# Swapping side chains on a minibinder for a calcium-binding protein

The target is a calcium-binding protein from Echinostomatoidea.

Target sequence: MPSLAEVKELLKVLDKNGDMKVSVEELHSFLSTEKCTLDKAKVEAFIKANDKNQDGKLDLNELAAILAH

Starting binder: SRNLMVFLIIFKIFLHEVGKREGERLKRRFVRLFEENPPREFLRRAERLAREKIGDDPDLVELFENAAIFFTREYLQ

Backbone model:
Amino acid sequence: MPSLAEVKELLKVLDKNGDMKVSVEELHSFLSTEKCTLDKAKVEAFIKANDKNQDGKLDLNELAAILAH
Amino acid sequence: SRNLMVFLIIFKIFLHEVGKREGERLKRRFVRLFEENPPREFLRRAERLAREKIGDDPDLVELFENAAIFFTREYLQ
């Protein structure tokens, strides 16, 4: 089981803007780059279910906590 | 590693969709398998459970198969 610190470090590659957030587009683009062609709607549903701020993005600390759980 | 990150993302999306389509009890079974087993045993048991419970849902099968690919690359290669 990866630690929260390990997951946070891995997720820094997603934070191209330095704003500590990931959009649906950024997450879907990353998965596509890794040869995972997941339906964008499923990525969007995942972000929406976990988007506590309701801004259409997921805070990288929130994402790390979800992934380390 | 990038494989670990991709696996974690896909697996959590998989769990979310299982919870929606099949129910929270099945979702928790997959979570427990991941938490309680070393990597090879997790994969073996998770593949069996998926075949038995979600084998007729192509969307869930695709999610599971993608997760298994990246899990294998991270933990079993």
């Amino acid at each position: 089981m990866p630690s929260l610190a390990e997951v946070k470090e891995l997720l820094k590659v997603l934070d191209k803007n330095g704003d500590m957030k990931v959009s649906v587009e950024e997450l879907h683009s990353f998965l596509s780059t890794e040869k995972c062609t997941l339906d964008k709607a499923k990525v969007e549903a995942f972000i929406k279910a976990n988007d506590k701020n309701q801004d259409g993005k997921l805070d990288l600390n929130e994402l790390a906590a979800i992934l380390a759980h | 590693s990038r494989n670990l990150m991709v696996f974690l993302i896909i697996f959590k999306i998989f769990l979310h969709e299982v919870g929606k389509r099949e129910g929270e009890r099945l979702k928790r079974r997959f979570v427990r398998l991941f938490e309680e087993n070393p990597p090879r045993e997790f994969l073996r048991r998770a593949e069996r459970l998926a075949r038995e419970k979600i084998g007729d849902d192509p969307d869930l099968v695709e999610l599971f198969e993608n997760a298994a690919i990246f899990f294998t690359r991270e933990y079993l290669q």

Every structure and binding outcome described here is a computational prediction, not a measurement.

## Design 1: p.Leu8Lys/p.Glu35Phe

Does p.Leu8Lys/p.Glu35Phe bind better or worse than the starting binder, our incumbent?

Prediction: Neither; modelled binding looks about equal.

In binder helix 1, Leu8 rests against target Pro2 and Leu67. Lysine gives up Pro2 but keeps Leu67 and hydrogen-bonds to its backbone, which may offset some lost nonpolar contact nearby. Binder position 35, in helix 2, only grazes the target with either side chain. A tie leaves the incumbent in place.

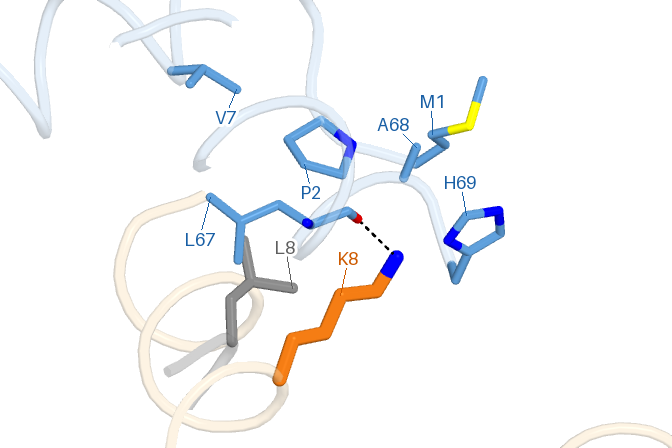
The p.Leu8Lys swap, old side chain gray and new orange, with target residues including Pro2 and Leu67 in blue. Throughout, dashed lines are the polar contacts of just the one model drawn; the text counts only contacts that most of the models share.

## Design 2: p.Leu8Phe/p.Leu63Phe

Imagine a binder that differs from the incumbent only by p.Leu8Phe/p.Leu63Phe. How would its affinity compare?

Prediction: Lower affinity is expected, so the incumbent stays.

Binder Phe8 keeps target Pro2 but loses Leu67, and binder Leu4 and Met5 also shed contacts. In helix 4, binder Phe63 meets target Leu38 and Lys42 just as leucine does. The losses suggest that a bulky ring unsettles helix 1, although neither swap is tested alone.

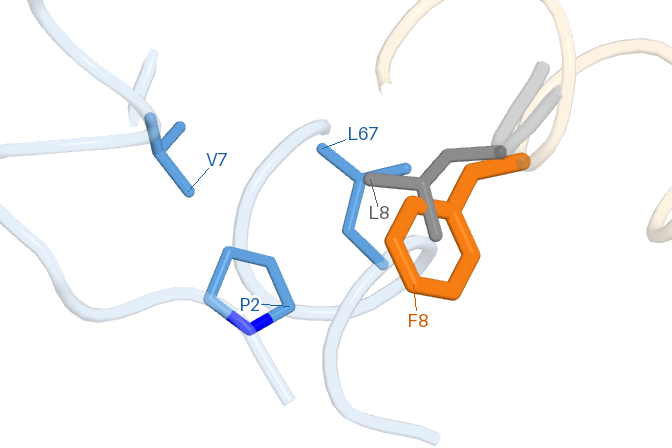
The p.Leu8Phe swap with target Pro2, Val7 and Leu67.

## Design 3: p.Arg2Lys/p.Ile9Leu

Is it true that p.Arg2Lys/p.Ile9Leu leaves binding unaffected?

Prediction: Yes, computed binding is essentially unaffected.

Both helix 1 swaps conserve their chemistry. Binder Lys2 stays positive and keeps the salt bridge to target Glu34. Binder Leu9 occupies the same hydrophobic patch as isoleucine, formed by target Leu27, Phe30, Leu31 and Leu67, and also reaches the target's Leu63 without evident benefit.

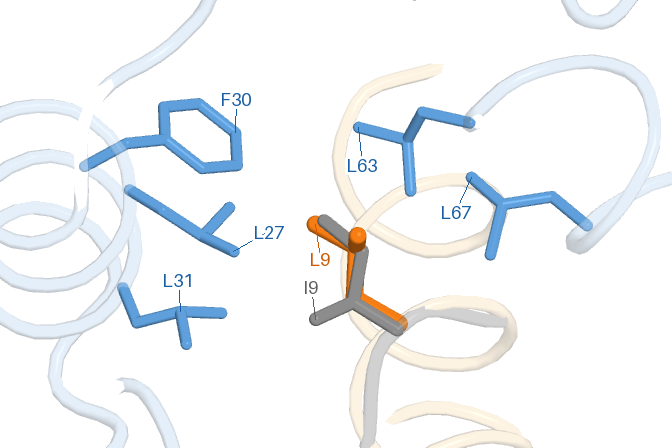
The p.Ile9Leu swap with target Leu27, Phe30, Leu31, Leu63 and Leu67.

## Design 4: p.Met5Leu

Is it correct to say that p.Met5Leu outperforms the incumbent?

Prediction: Yes, it is predicted to bind better, and it becomes the incumbent.

Met5, in binder helix 1, lies against target Leu10, Leu11, Val13 and Phe30. Leucine keeps all but Val13, so added contact cannot explain the gain. Leucine is less flexible than methionine and well suited to helices, so it may settle into this nonpolar site at a lower cost.

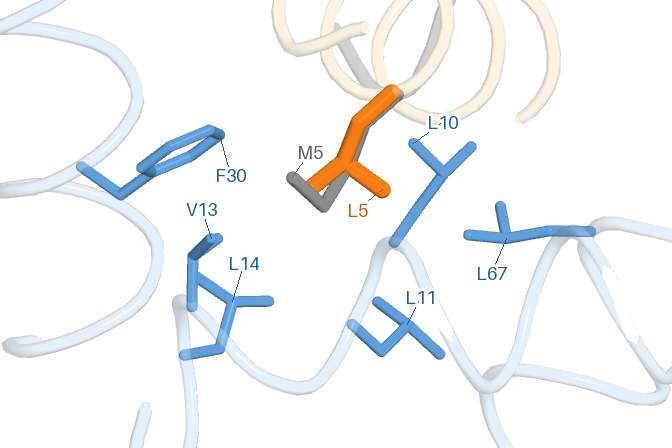
The p.Met5Leu swap with target residues including Leu10, Leu11, Val13 and Phe30.

## Design 5: p.Leu4Tyr/p.Ile13Gln

Does p.Leu4Tyr/p.Ile13Gln leave the binder holding the target better or worse than the incumbent?

Prediction: Worse, as modelled, and the swaps are dropped.

In helix 1, binder Tyr4 keeps target Leu10 and adds Pro2, while binder Gln13 still touches target Phe46. However, binder Ile9 loses target Phe30 and Leu31, and binder Lys12 loses target Phe46. A polar amide may sit poorly on this oily surface, but the tyrosine could share the blame.

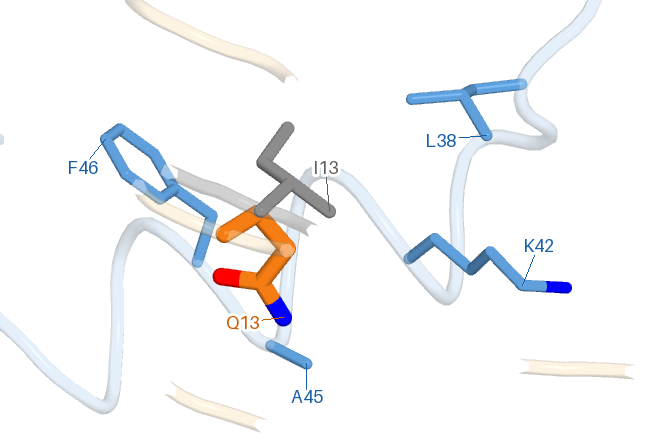
The p.Ile13Gln swap with target Leu38, Lys42, Ala45 and Phe46.

## Design 6: p.Val6Thr

Picture the incumbent with only p.Val6Thr changed. How would its affinity compare?

Prediction: Computed affinity is roughly unchanged.

Val6, in binder helix 1, touches target Phe30 and Glu34. Threonine has nearly the same shape, with a hydroxyl replacing a methyl, and keeps only Glu34. This position's contact with the target's Phe30 ring therefore seems dispensable.

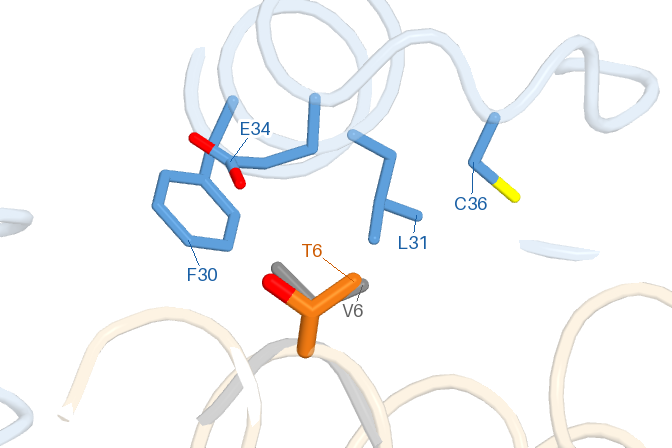
The p.Val6Thr swap with target Phe30, Leu31, Glu34 and Cys36.

## Design 7: p.Glu17Tyr/p.Glu35Ile

Would binding be unaffected by p.Glu17Tyr/p.Glu35Ile?

Prediction: Yes, essentially no change is expected.

Glu17, in binder helix 1, only brushes target Lys42, whereas tyrosine lies against it. Binder position 35 has no lasting contact before or after. Elsewhere, binder Arg21 no longer sits near the like charge of target Lys42, but binder Ile9 loses target Phe30. These changes may cancel, or each may matter little.

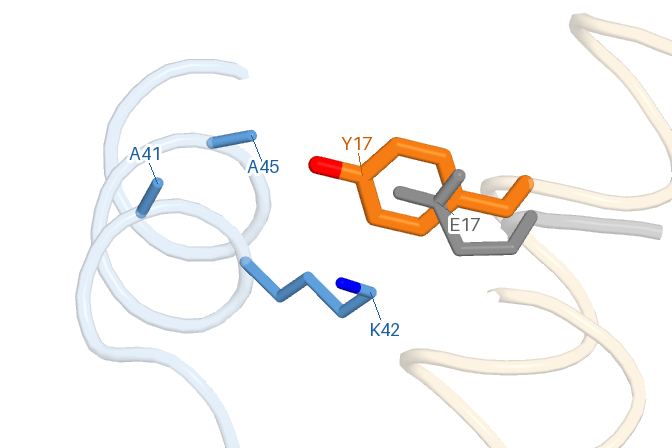
The p.Glu17Tyr swap with target Ala41, Lys42 and Ala45.

## Design 8: p.Ser1Phe/p.Lys12Leu

Is it fair to say that p.Ser1Phe/p.Lys12Leu outperforms the incumbent?

Prediction: No, it is predicted to underperform.

At the binder's tip, Phe1 engages target Leu10 and Val13, where serine hardly reaches. In helix 1, binder Lys12 lies along target Phe46, Ile66 and Leu67; leucine trades Phe46 for target Leu63. The binder shifts, and its Leu8 and Ile9 both lose target Leu67. Lysine's long stem and charged tip may help set the helix's position, though the phenylalanine could also drive the move.

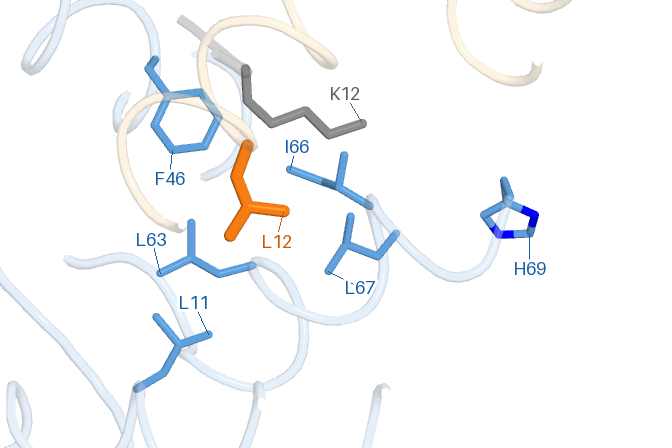
The p.Lys12Leu swap with target residues including Phe46, Leu63, Ile66 and Leu67.

## Design 9: p.Ile9Val/p.Phe34Met

Does p.Ile9Val/p.Phe34Met bind the target better or worse than the incumbent?

Prediction: Neither; the two are modelled as about equal.

The shorter binder Val9 loses target Phe30 but retains Leu27, Leu31 and Leu67. In helix 2, binder Met34 touches target Met1 as phenylalanine does. Binder position 9 apparently accepts modest changes in size among branched, nonpolar side chains.

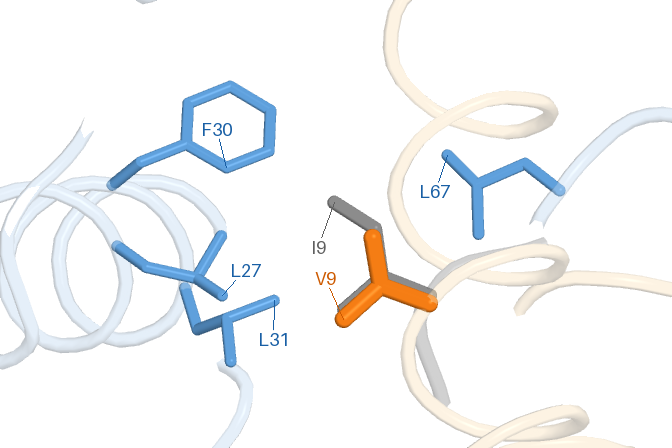
The p.Ile9Val swap with target Leu27, Phe30, Leu31 and Leu67.

## Design 10: p.Leu8Val/p.Lys12Ile

Suppose the incumbent changes only by p.Leu8Val/p.Lys12Ile. What happens to its affinity?

Prediction: Computed affinity is lower.

Binder Val8 leaves target Pro2 and Leu67 for Leu10, and binder Ile12 exchanges target Phe46 for target Leu63. The binder again moves, with its Ile9 losing target Leu67. The resemblance to design 8 points to the removal of binder Lys12 as a shared cause, although neither design isolates it.

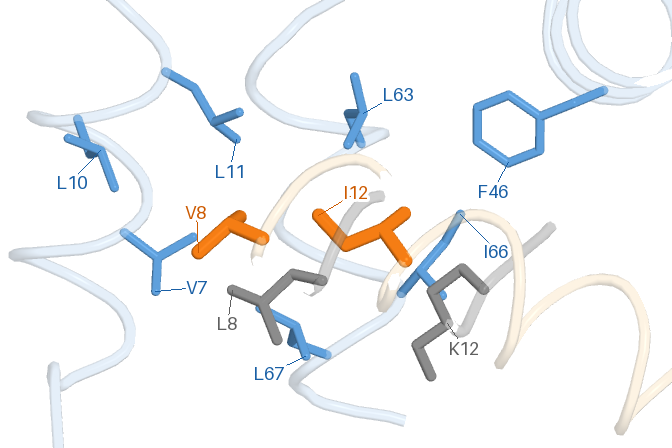
The p.Leu8Val/p.Lys12Ile swaps with target residues including Leu10, Phe46, Leu63 and Leu67.

## Design 11: p.Leu5Glu/p.Phe34Met

Is it true that p.Leu5Glu/p.Phe34Met makes no difference to binding?

Prediction: No, binding is expected to drop.

Binder Glu5 keeps target Leu10 but loses Leu11 and Phe30, and binder Met34 no longer holds target Met1. Because design 9 tolerates p.Phe34Met, glutamate is the likelier cause. Placing a charge among nonpolar residues strips away its water without supplying a polar partner.

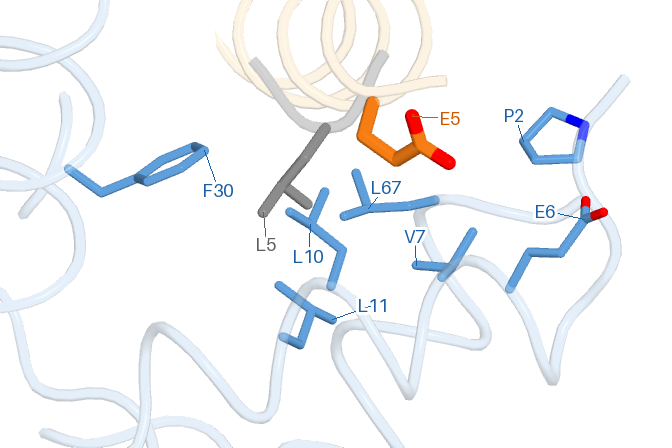
The p.Leu5Glu swap with target residues including Leu10, Leu11 and Phe30.

## Design 12: p.Val6Phe/p.Arg21Tyr

Is it correct that p.Val6Phe/p.Arg21Tyr outperforms the incumbent?

Prediction: No, modelled performance is on par.

Binder Phe6 adds target Leu31 to Phe30 and Glu34. Farther along helix 1, binder Tyr21 removes a positive charge near target Lys42 but finds no steady partner. Binder Arg73 also gains a salt bridge to target Glu34. These changes look favorable, so the contacts do not explain the tie.

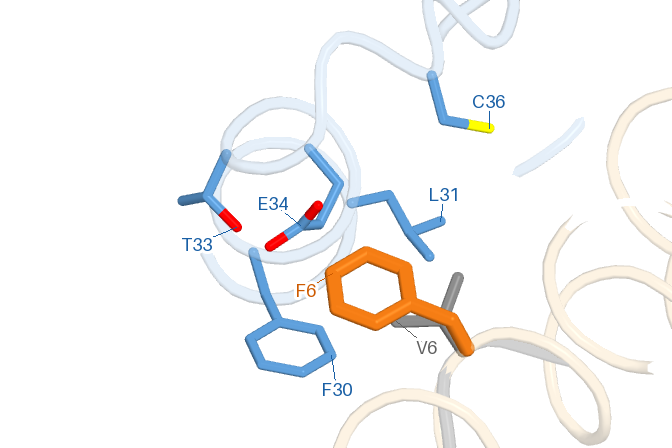
The p.Val6Phe swap with target residues including Phe30, Leu31 and Glu34.

## Design 13: p.Ile9Trp/p.Glu35Asp

Does p.Ile9Trp/p.Glu35Asp bind better or worse than the incumbent?

Prediction: Far worse binding is predicted.

The binder cannot be placed reliably, so its new contacts are unknown. Its Glu35 has no steady partner in the incumbent and tolerates other swaps, which casts suspicion on tryptophan. The double ring is probably too large for the space binder Ile9 fills among target Leu27, Phe30, Leu31 and Leu67.

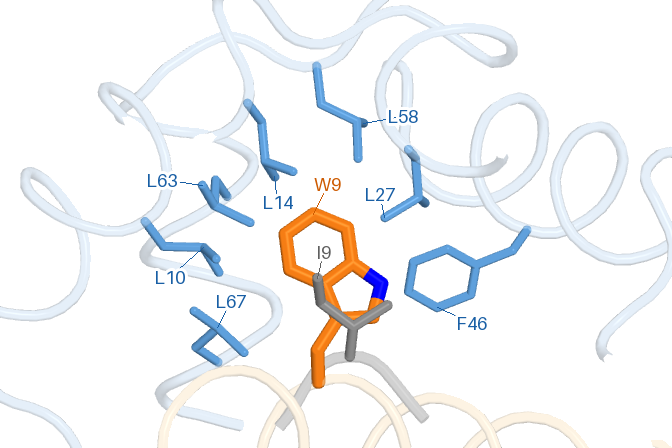
The p.Ile9Trp swap with target residues including Leu27, Phe46 and Leu67.

## Design 14: p.Ile9Tyr/p.Ile10Trp

Imagine the incumbent altered only by p.Ile9Tyr/p.Ile10Trp. How would its affinity compare?

Prediction: Much lower affinity is expected.

In the incumbent's helix 1, Ile9 fills the hydrophobic patch and Ile10 leans on target Cys36. With aromatic rings at both positions, no trustworthy arrangement of the complex emerges. Either swap could be responsible, but crowding at binder position 9 would fit the ties with leucine and valine and the loss with tryptophan.

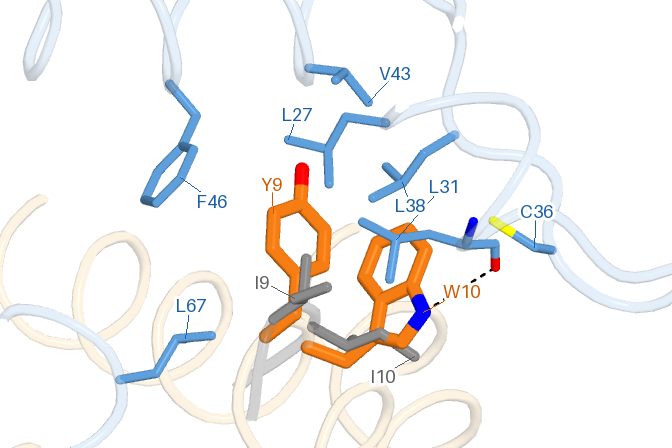
The p.Ile9Tyr/p.Ile10Trp swaps with target residues including Leu27, Leu31, Cys36 and Leu38.

## Design 15: p.His16Leu/p.Phe34Tyr

Would p.His16Leu/p.Phe34Tyr leave binding unaffected?

Prediction: No, computed binding rises, and both swaps join the incumbent.

His16, in binder helix 1, skims target Ala45 and Ala49, whereas leucine settles against target Phe46 and Ala49. Binder Tyr34 has less contact with target Met1 than phenylalanine does. Elsewhere, binder Val6 gains target Leu31 and Cys36, while binder Ile9 loses target Leu27 and Phe30. Extending the helix's nonpolar face plausibly helps, though the two swaps' effects cannot be separated.

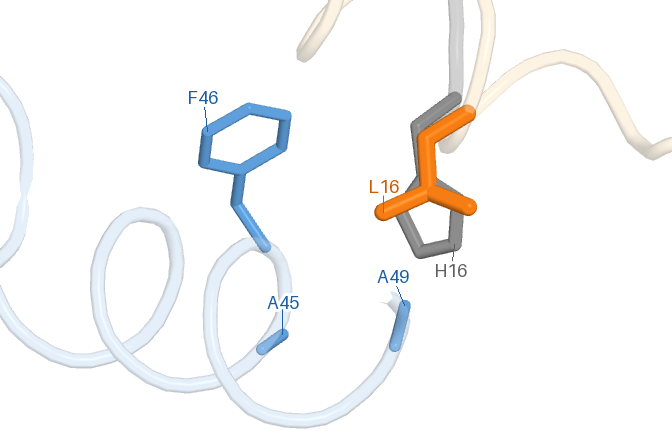
The p.His16Leu swap with target Ala45, Phe46 and Ala49.

## Design 16: p.Arg73Lys

Can we say that p.Arg73Lys outperforms the new incumbent?

Prediction: No, predicted binding is on par.

Arg73, in binder helix 4, has only glancing contact with target Glu34. The shorter lysine keeps the charge but makes no sustained contact, and binder Val31 loses target Met1. Neither contact appears to contribute much.

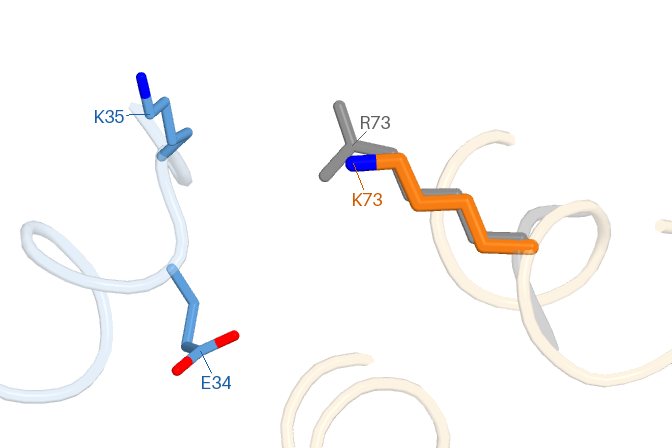
The p.Arg73Lys swap with target Glu34 and Lys35.

## Design 17: p.Leu76Phe

With p.Leu76Phe, does the binder hold the target better or worse than the incumbent does?

Prediction: Modelled binding is worse, so leucine stays.

Binder position 76, late in helix 4, has no steady contact with the target in either version. Binder Leu63 loses target Leu38, but the contacts offer no direct explanation. The larger ring might disturb how the binder's own helices fit together.

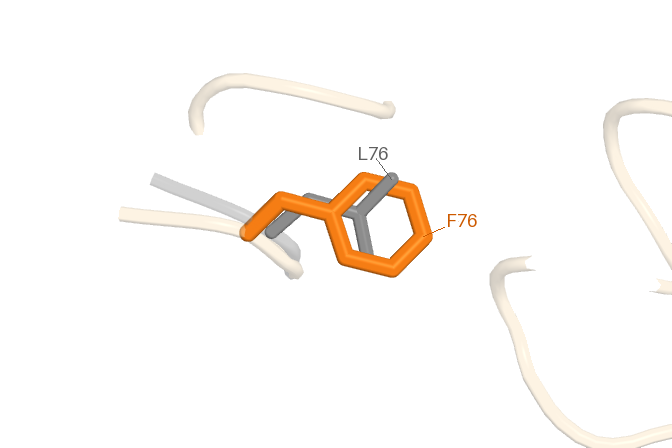
The p.Leu76Phe swap, with no target residue near enough to draw.

## Design 18: p.Ile10Ala/p.Thr72Arg

Consider a binder that differs from the incumbent only by p.Ile10Ala/p.Thr72Arg. How would its affinity compare?

Prediction: Higher affinity is expected, and this becomes the incumbent.

Binder Ala10 only grazes target Cys36, on which isoleucine rests. Meanwhile, binder Ile9, Ile13 and Glu17 gain target Leu27, Val43 and Lys42, respectively, although some contacts elsewhere disappear. A smaller side chain may let helix 1 seat more snugly. Binder position 72, in helix 4, has no steady target partner either way, but arginine could contribute indirectly.

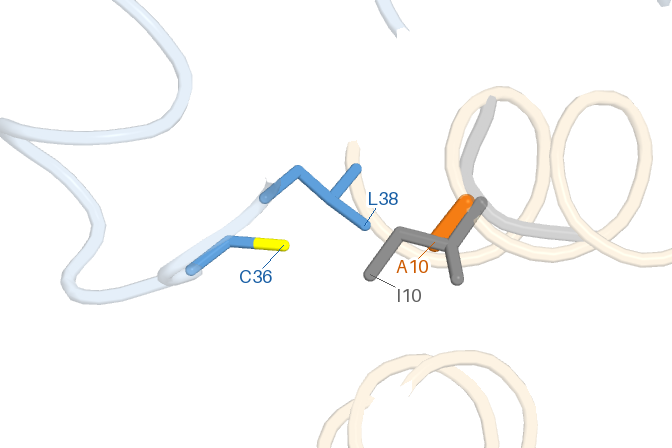
The p.Ile10Ala swap with target Cys36 and Leu38.

## Design 19: p.Leu63Met/p.Asn66Asp

Is it true that p.Leu63Met/p.Asn66Asp leaves binding unaffected?

Prediction: Yes, computed binding is essentially the same.

In helix 4, binder Met63 keeps target Lys42 and adds Leu38. Binder Asn66 hydrogen-bonds to the backbone of target Thr37, and aspartate also bonds to that residue. Each replacement does much the same job as the original, which probably explains the tie.

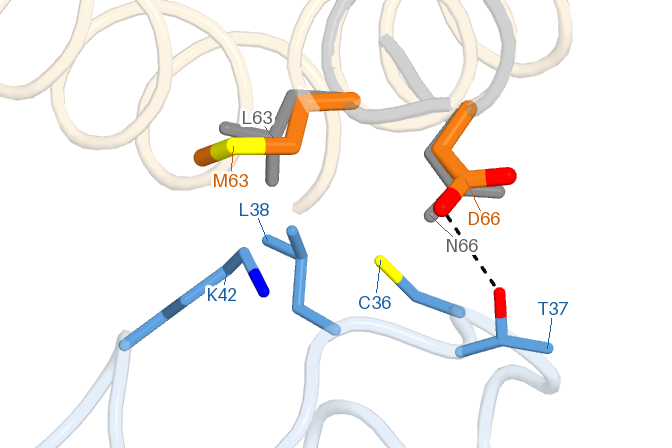
The p.Leu63Met/p.Asn66Asp swaps with target Cys36, Thr37, Leu38 and Lys42.

## What this target wants from a binder

The overall best is design 18, which carries p.Met5Leu/p.Ile10Ala/p.His16Leu/p.Phe34Tyr/p.Thr72Arg. It is predicted to bind far better than the starting binder, with a confidently modelled interface.

Final binder: SRNLLVFLIAFKIFLLEVGKREGERLKRRFVRLYEENPPREFLRRAERLAREKIGDDPDLVELFENAAIFFRREYLQ

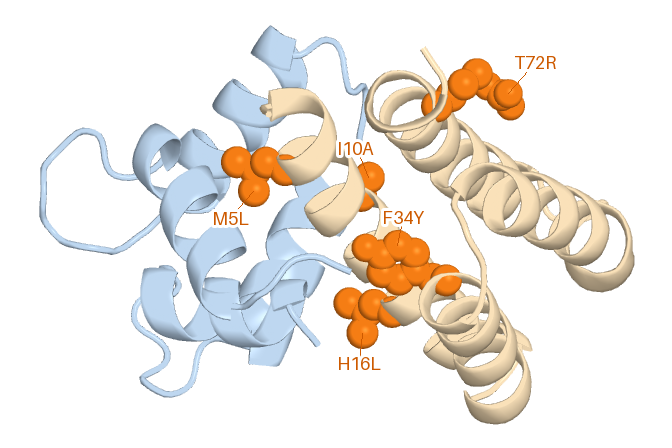
The whole final complex, target pale blue and binder pale orange, with side chains that differ from the start as orange spheres.

The predictions favor a largely aliphatic face on binder helix 1. Binder Leu5 meets target Leu10, Leu11 and Phe30, and binder Ile9 meets target Leu27, Leu31 and Leu67, with leucine or valine serving about equally. Binder Ile13 and Leu16 cover target Phe46. Lysine is favored at binder position 12, and a small residue appears to suit position 10, although the evidence for positions 9 through 16 comes from paired swaps.

Around this core, the modelled binder forms salt bridges from its Arg2 to target Glu34 and from its Asp59 to target Lys42. Binder Leu63, Asn66 and Phe70 line the target's stretch from Glu34 to Lys42. Binder positions 6 and 35 accept varied side chains.

The predictions argue most strongly against large aromatic rings at binder position 9. They also disfavor a negative charge at position 5, branched nonpolar replacements for Lys12, phenylalanine at 76 and, less certainly, a ring at 8 or a polar residue at 13. Overall, they favor side chains that fit and keep helix 1 seated over those that merely add bulk or contacts.